# Refining a minibinder against an ESAT-6-like protein

The surface this binder covers is a long, largely helical face of an ESAT-6-like protein from Actinomycetes. Leucines, valines and aromatic rings line it, interspersed with glutamines and acidic residues. The binder is a 63-residue miniprotein with three helices. All structures here are computed, and every outcome is a prediction rather than a measurement.

Target sequence: MSMIKVTSTELDAVSTQLTATSGDISTQLSSARGHVDGLVNEGWAGAASLSFKELYEEWNRSADQLKVALDGIAAQLKAAAKAYQDTEDSLASQLRG

Starting binder: PSDEEEERIASEILKAFMISDKLIESAEKGVDEFEKIAETETDRRKVREARSFLNDLKRLKNQ

Each mutant is made from and compared with the baseline, the best design so far. Mutated residues always belong to the binder, and the residues they contact belong to the target.

## The hydrophobic face

A16K, F17S and A50R are made together. Phe17 packs against the target's Ala32, Val36, Phe52, Tyr56 and Trp59, while Ala16 grazes Gln28 and Ala50 grazes Leu66, Ala69 and Ile73. In predicted binding, this mutant falls far below the baseline. No reliable pose emerges. Losing the ring and adding two long, charged side chains could each contribute.

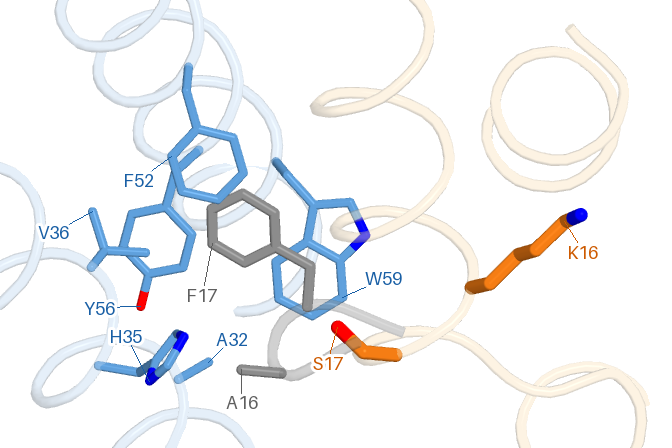
F17S and A16K near target Val36, Phe52, Tyr56 and Trp59, with old side chains gray, new ones orange and target residues blue. The close-ups each come from a single predicted structure, whose polar contacts are dashed; only those that persist from model to model count as bonds in the text.

F53L replaces a ring that rests on the target's Gln65, Leu66 and Ala69. Once it is made, the binder is expected to grip about as tightly as the baseline. Leu53 keeps Gln65 and Leu66 but loses Ala69, suggesting that a smaller hydrophobic group does most of the job.

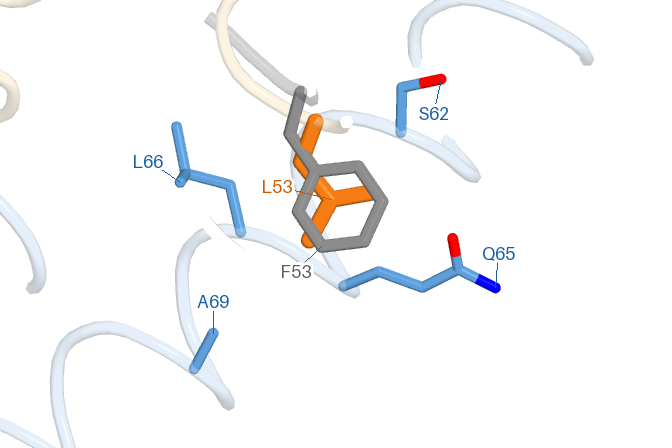
F53L beside target Gln65, Leu66 and Ala69.

L14V and A50L alter two light contacts, Leu14 with the target's Leu55 and Ala50 with the patch around Ala69. The pair appears highly detrimental to predicted binding. The model cannot place the binder with confidence, leaving the cause open.

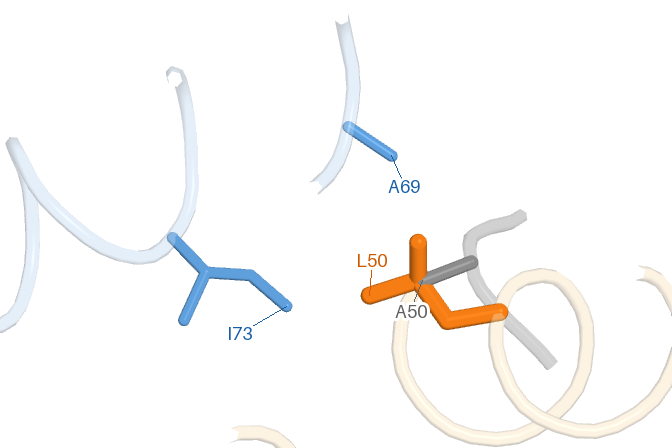
A50L beside target Ala69 and Ile73.

G30A adds a methyl group where glycine skims the target's Val14, Gln17 and Leu18. With it, the modelled complex seems more loosely bound. The pose is uncertain, so contacts cannot explain the loss.

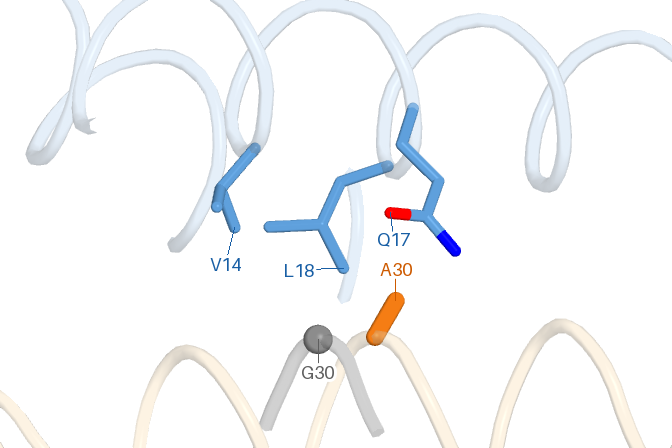
G30A beside target Val14, Gln17 and Leu18.

L14Y and A50F put rings at the light contacts with the target's Leu55 and Ala69. This mutant probably binds far less strongly, according to the prediction, and has no dependable pose. All three larger replacements for Ala50 fare badly, hinting at limited room, although none is tested alone.

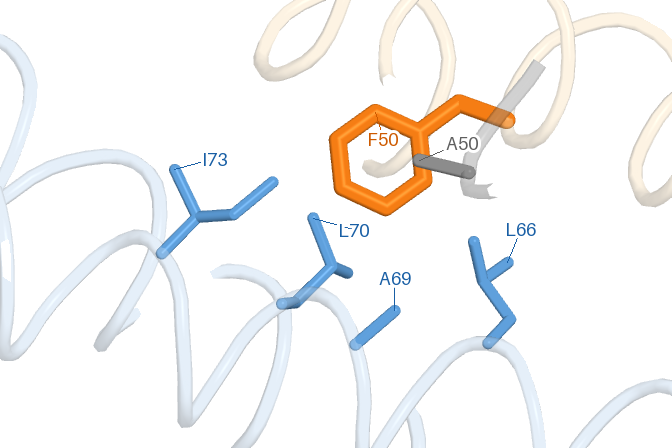
A50F among target Leu66, Ala69, Leu70 and Ile73.

I13A shortens a side chain lying on the target's Leu39 and Phe52, and L23F enlarges one lying on Asp24. The mutant is predicted to show much weaker binding than the baseline. Without a credible pose, lost packing and added crowding are both possible causes.

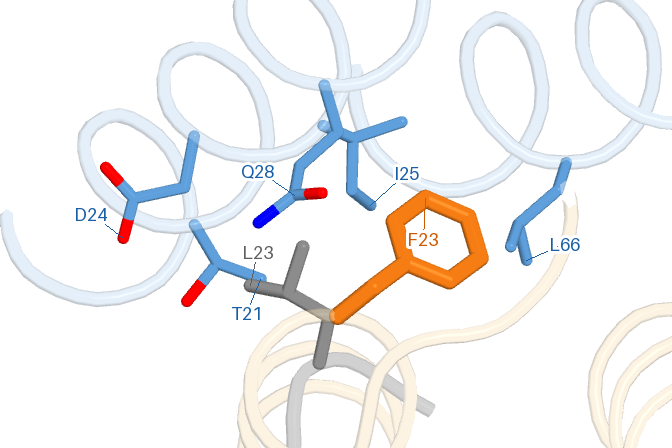
L23F near target Thr21, Asp24, Ile25 and Gln28.

## Around the target's Trp59 and Thr21

L60Y changes a leucine that lies against the target's Glu58 and Trp59. The mutant's computed binding outperforms the baseline. Tyr60 keeps both contacts and reaches Leu55, and this broader coverage may outweigh the loss of the salt bridge from the binder's Arg59 to Glu58. L60Y joins the baseline.

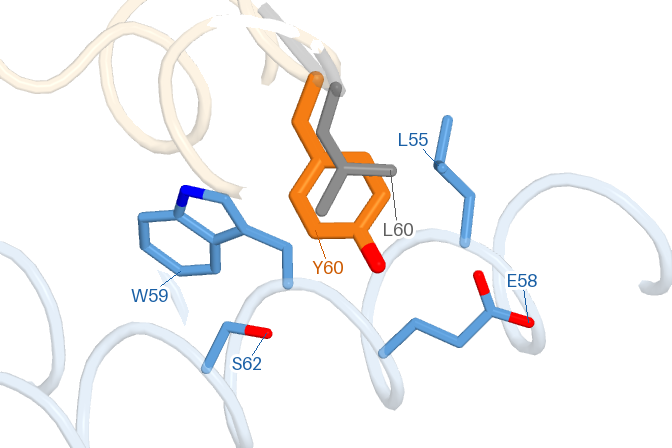
L60Y beside target Leu55, Glu58 and Trp59.

S26E replaces a serine that hydrogen bonds to the target's Gln17 and Thr21. Once it is made, the predicted grip is looser than the baseline's. Glu26 retains only the Thr21 bond, and the binder's Leu57 loses the target's Leu66. These lost contacts may account for the decline.

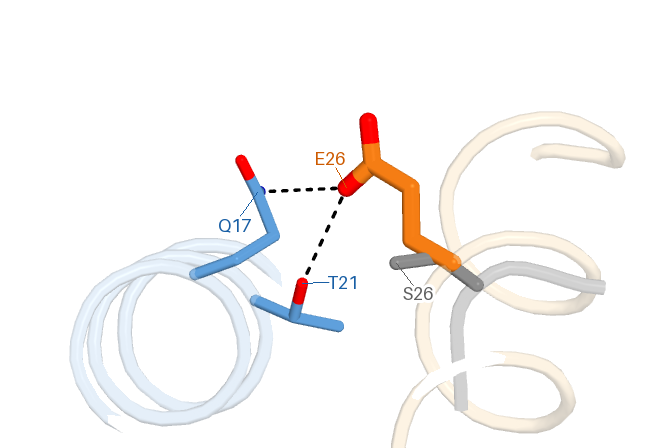
S26E beside target Gln17 and Thr21.

L23K puts a charge where leucine packs on the target's Thr21 and Asp24. It appears detrimental to modelled binding. Lys23 forms a salt bridge with Asp24 but loses Thr21, and the binder's Leu57 again leaves Leu66. An exposed ion pair competes with water and may not repay the lost packing.

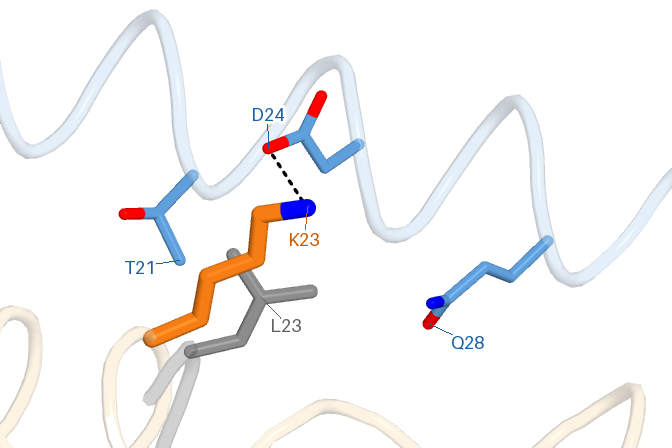
L23K beside target Thr21, Asp24 and Gln28.

S26V removes a hydroxyl near the target's Gln17 and Thr21, while Y60G removes the ring on Leu55, Glu58 and Trp59. With both, the predicted complex seems far more loosely bound. No firm pose is found, plausibly because two separate attachment points are weakened at once.

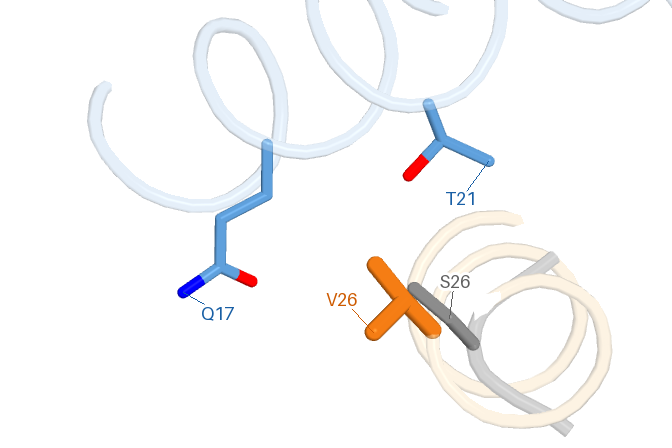
S26V beside target Gln17 and Thr21.

## Aromatic contacts and the middle helix

F17Y comes with D56E. In this baseline, Phe17 touches the target's Phe52, Leu55, Tyr56 and Trp59, and Asp56 brushes Ser62. The mutant probably binds as strongly, by the computed ranking. Tyr17 lies on Ala32 and His35 instead, and Glu56 hydrogen bonds to Ser62. The ring seems to have more than one workable position, though the two mutations could offset each other.

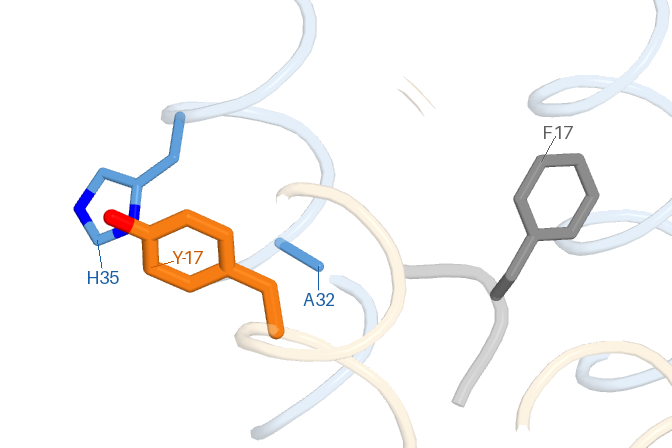
F17Y near target Ala32 and His35, with the old binder superimposed on the new pose.

I9N, G30L and F53H change residues that touch the target's Leu39, lie near Val14, and cover Gln65, Leu66 and Ala69, respectively. Weaker binding than the baseline is expected. Asn9 makes no lasting contact and His53 loses Ala69. Leu30 packs on Val14, Gln17 and Leu18, so a side chain can fit, but the binder's Ser26, Ala27 and Glu33 each lose a contact, perhaps because their helix shifts.

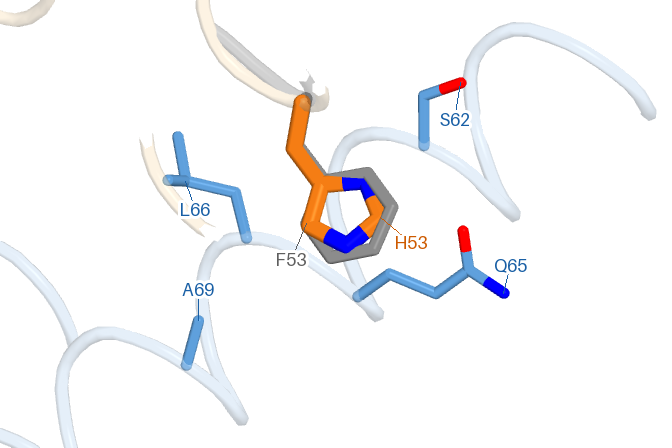
F53H beside target Gln65, Leu66 and Ala69.

A27E, F53Y and L57I alter Ala27 on the target's Leu70, Phe53 on the Leu66 patch, and Leu57 on Trp59, Ser62, Ala63 and Leu66. The mutant's modelled binding badly underperforms the baseline. Its placement is uncertain. Burying a charge against Leu70 could be costly, but that effect is not isolated.

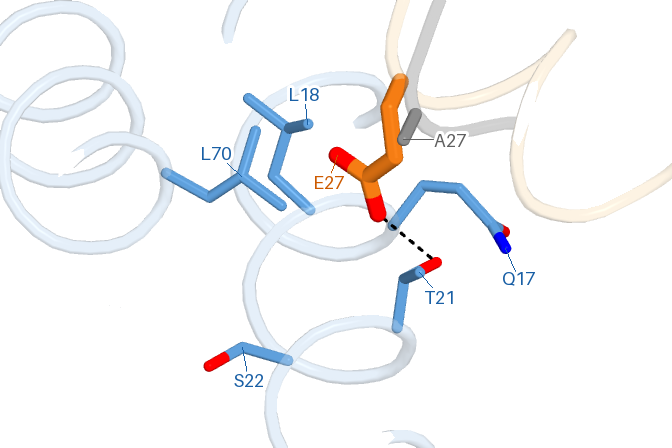
A27E near target Leu18, Thr21 and Leu70.

S26E is now paired with E33F. Ser26 bonds to the target's Gln17 and Thr21, and Glu33 touches just Val14. Once both are made, the binder is predicted to grip more tightly than the baseline. Glu26 bonds to Thr21, while Phe33 spreads over Glu10, Leu11, Val14 and Leu77. Because S26E alone is unfavorable, the gain points to Phe33, whose ring likely suits this mostly nonpolar patch better than a carboxylate. Both mutations are carried forward.

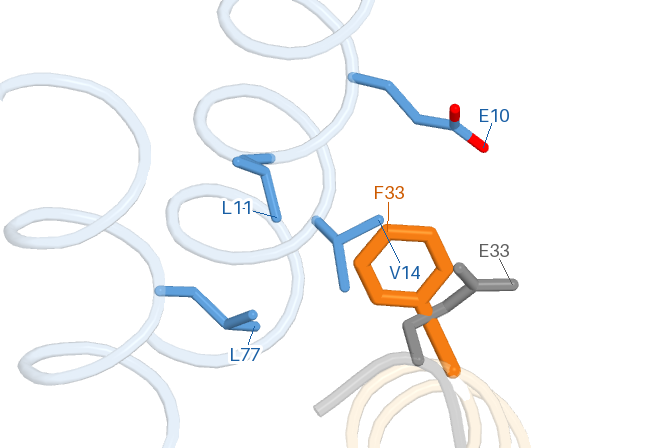
E33F among target Glu10, Leu11, Val14 and Leu77.

## The first and third helices

L14G, F34Y and L57G are combined. Leu14 now packs on the target's Phe52, Leu55, Tyr56 and Trp59, Phe34 on Ile73, Gln76 and Leu77, and Leu57 on the patch from Trp59 to Leu66. The set appears severely detrimental to computed binding. Tyr34 keeps the same partners, whereas neither glycine holds a contact. The glycines are the likelier cause, since they remove packing and tend to destabilize helices.

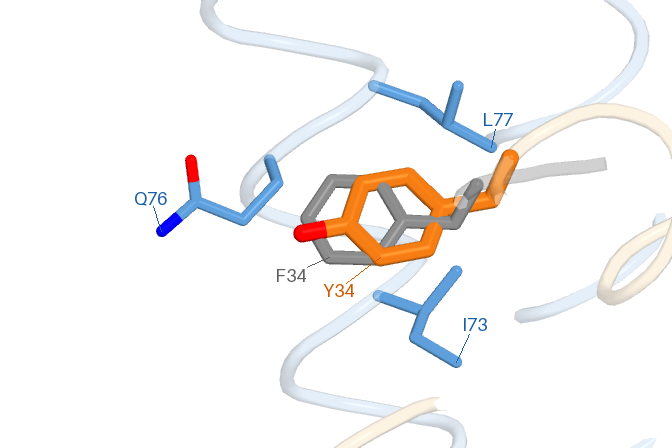
F34Y beside target Ile73, Gln76 and Leu77.

E6L, F17L and V31R replace Glu6 on the target's Ala47 and Ala48, Phe17 on Ala32, His35, Val36, Leu39 and Phe52, and Val31 at the edge of Leu70 and Ile73. With them, the modelled complex seems much more loosely bound. Leu6 touches Trp44 and Ala48, Leu17 moves to Tyr56 and Trp59, and Arg31 finds no stable partner. Giving up the ring's broad coverage may be part of the cost.

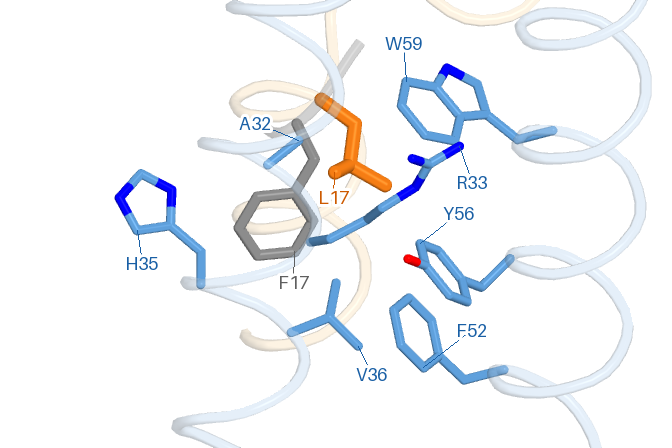
F17L among target His35, Val36, Phe52, Tyr56 and Trp59.

E6L is next combined with I13K, changing the contacts with the target's Ala47 and Ala48 and with Trp44 and Phe52, respectively. The prediction is that this mutant binds about as strongly as the baseline. Leu6 takes up Trp44 and Lys13 lies on Leu39, so the new packing may compensate for the old.

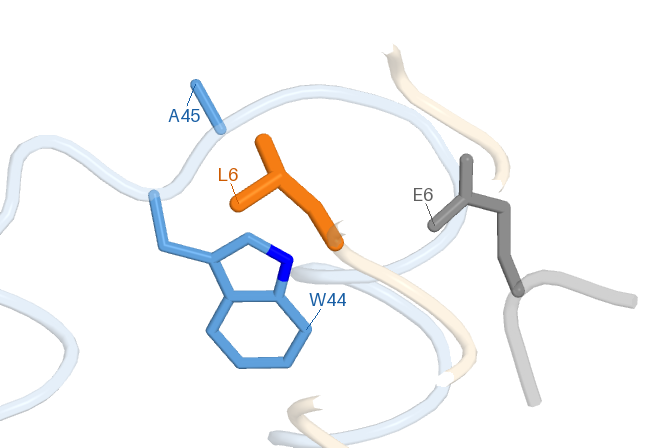
E6L near target Trp44 and Ala45, with the old binder superimposed on the new pose.

I13T, S20Y and K46Y alter Ile13 on the target's Trp44 and Phe52, Ser20 with its backbone hydrogen bond to Gln28, and Lys46 with its hydrogen bond to Gln76. The mutant is expected to show far weaker binding than the baseline. Thr13 keeps only Phe52, Tyr20 lies on Trp59, and Tyr46 covers Gly72, Ile73 and Gln76. The added rings apparently cannot make up for the lost hydrogen bonds and packing.

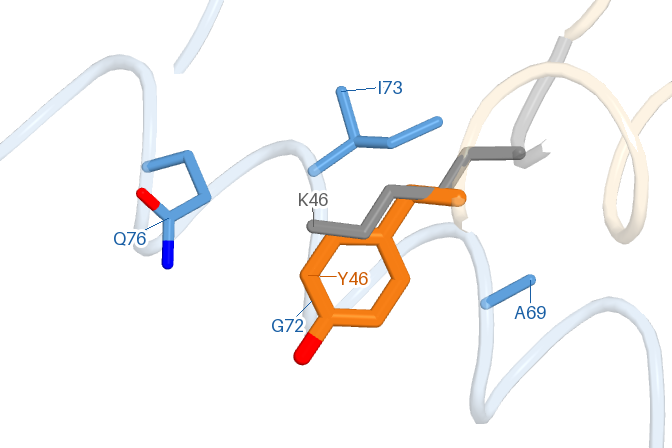
K46Y beside target Gly72, Ile73 and Gln76.

D3K, D56E and Y60L are made together. Asp3 has no regular partner, Asp56 hydrogen bonds to the target's Ser62, and Tyr60 packs on Leu55, Glu58 and Trp59 while hydrogen bonding to Glu58. The mutant's predicted binding outperforms the baseline. Lys3 makes no persistent contact, Glu56 packs on Ser62 near the like-charged Glu58, and Leu60 keeps Glu58 and Trp59. The salt bridge from the binder's Arg59 to Glu58 returns and may help, but the contacts do not fully explain the gain, and no single mutation can be credited. All three are kept.

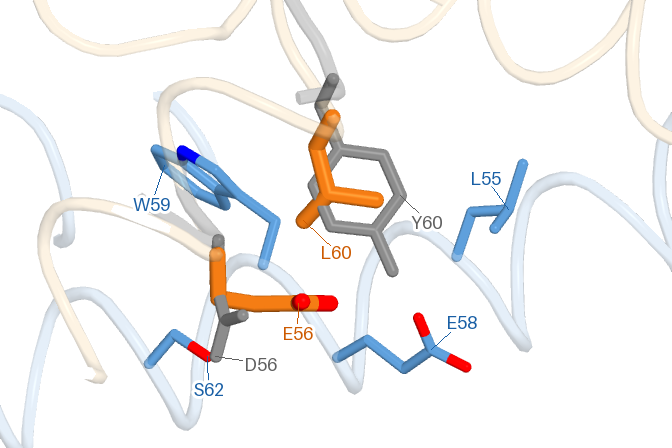
Y60L and D56E beside target Leu55, Glu58, Trp59 and Ser62.

## The whole interface

This last mutant is the best design overall, with a confidently modelled interface and predicted binding far better than the starting binder's. It carries D3K, S26E, E33F and D56E, and position 60 is back to leucine.

Final binder: PSKEEEERIASEILKAFMISDKLIEEAEKGVDFFEKIAETETDRRKVREARSFLNELKRLKNQ

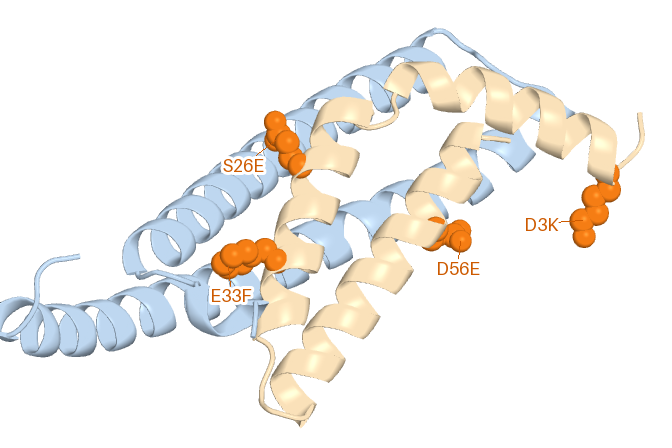
The final complex, with the target pale blue, the binder pale orange and side chains that differ from the start as orange spheres.

The predictions favor hydrophobic coverage from all three binder helices. On the first, Leu14 and an aromatic ring at position 17 cover the region around the target's Phe52. On the second, Phe33 and Phe34 cover the target's Leu11, Val14, Ile73 and Leu77, with position 33 giving the clearest lasting gain. On the third, Leu57 and phenylalanine or leucine at 53 meet the target's Leu66, while position 60 suits leucine or tyrosine against Trp59, depending on the accompanying residues.

The favored designs also keep leucine at binder position 23, glycine at 30, and polar links to the target's Gln17, Thr21 and Gln28. The predictions argue against trading packing for a salt bridge at 23. With less certainty, since these mutations come in combinations, they also discourage a charge at 27, bulk at 50, and glycine in place of the packing residues at 14, 57 and 60.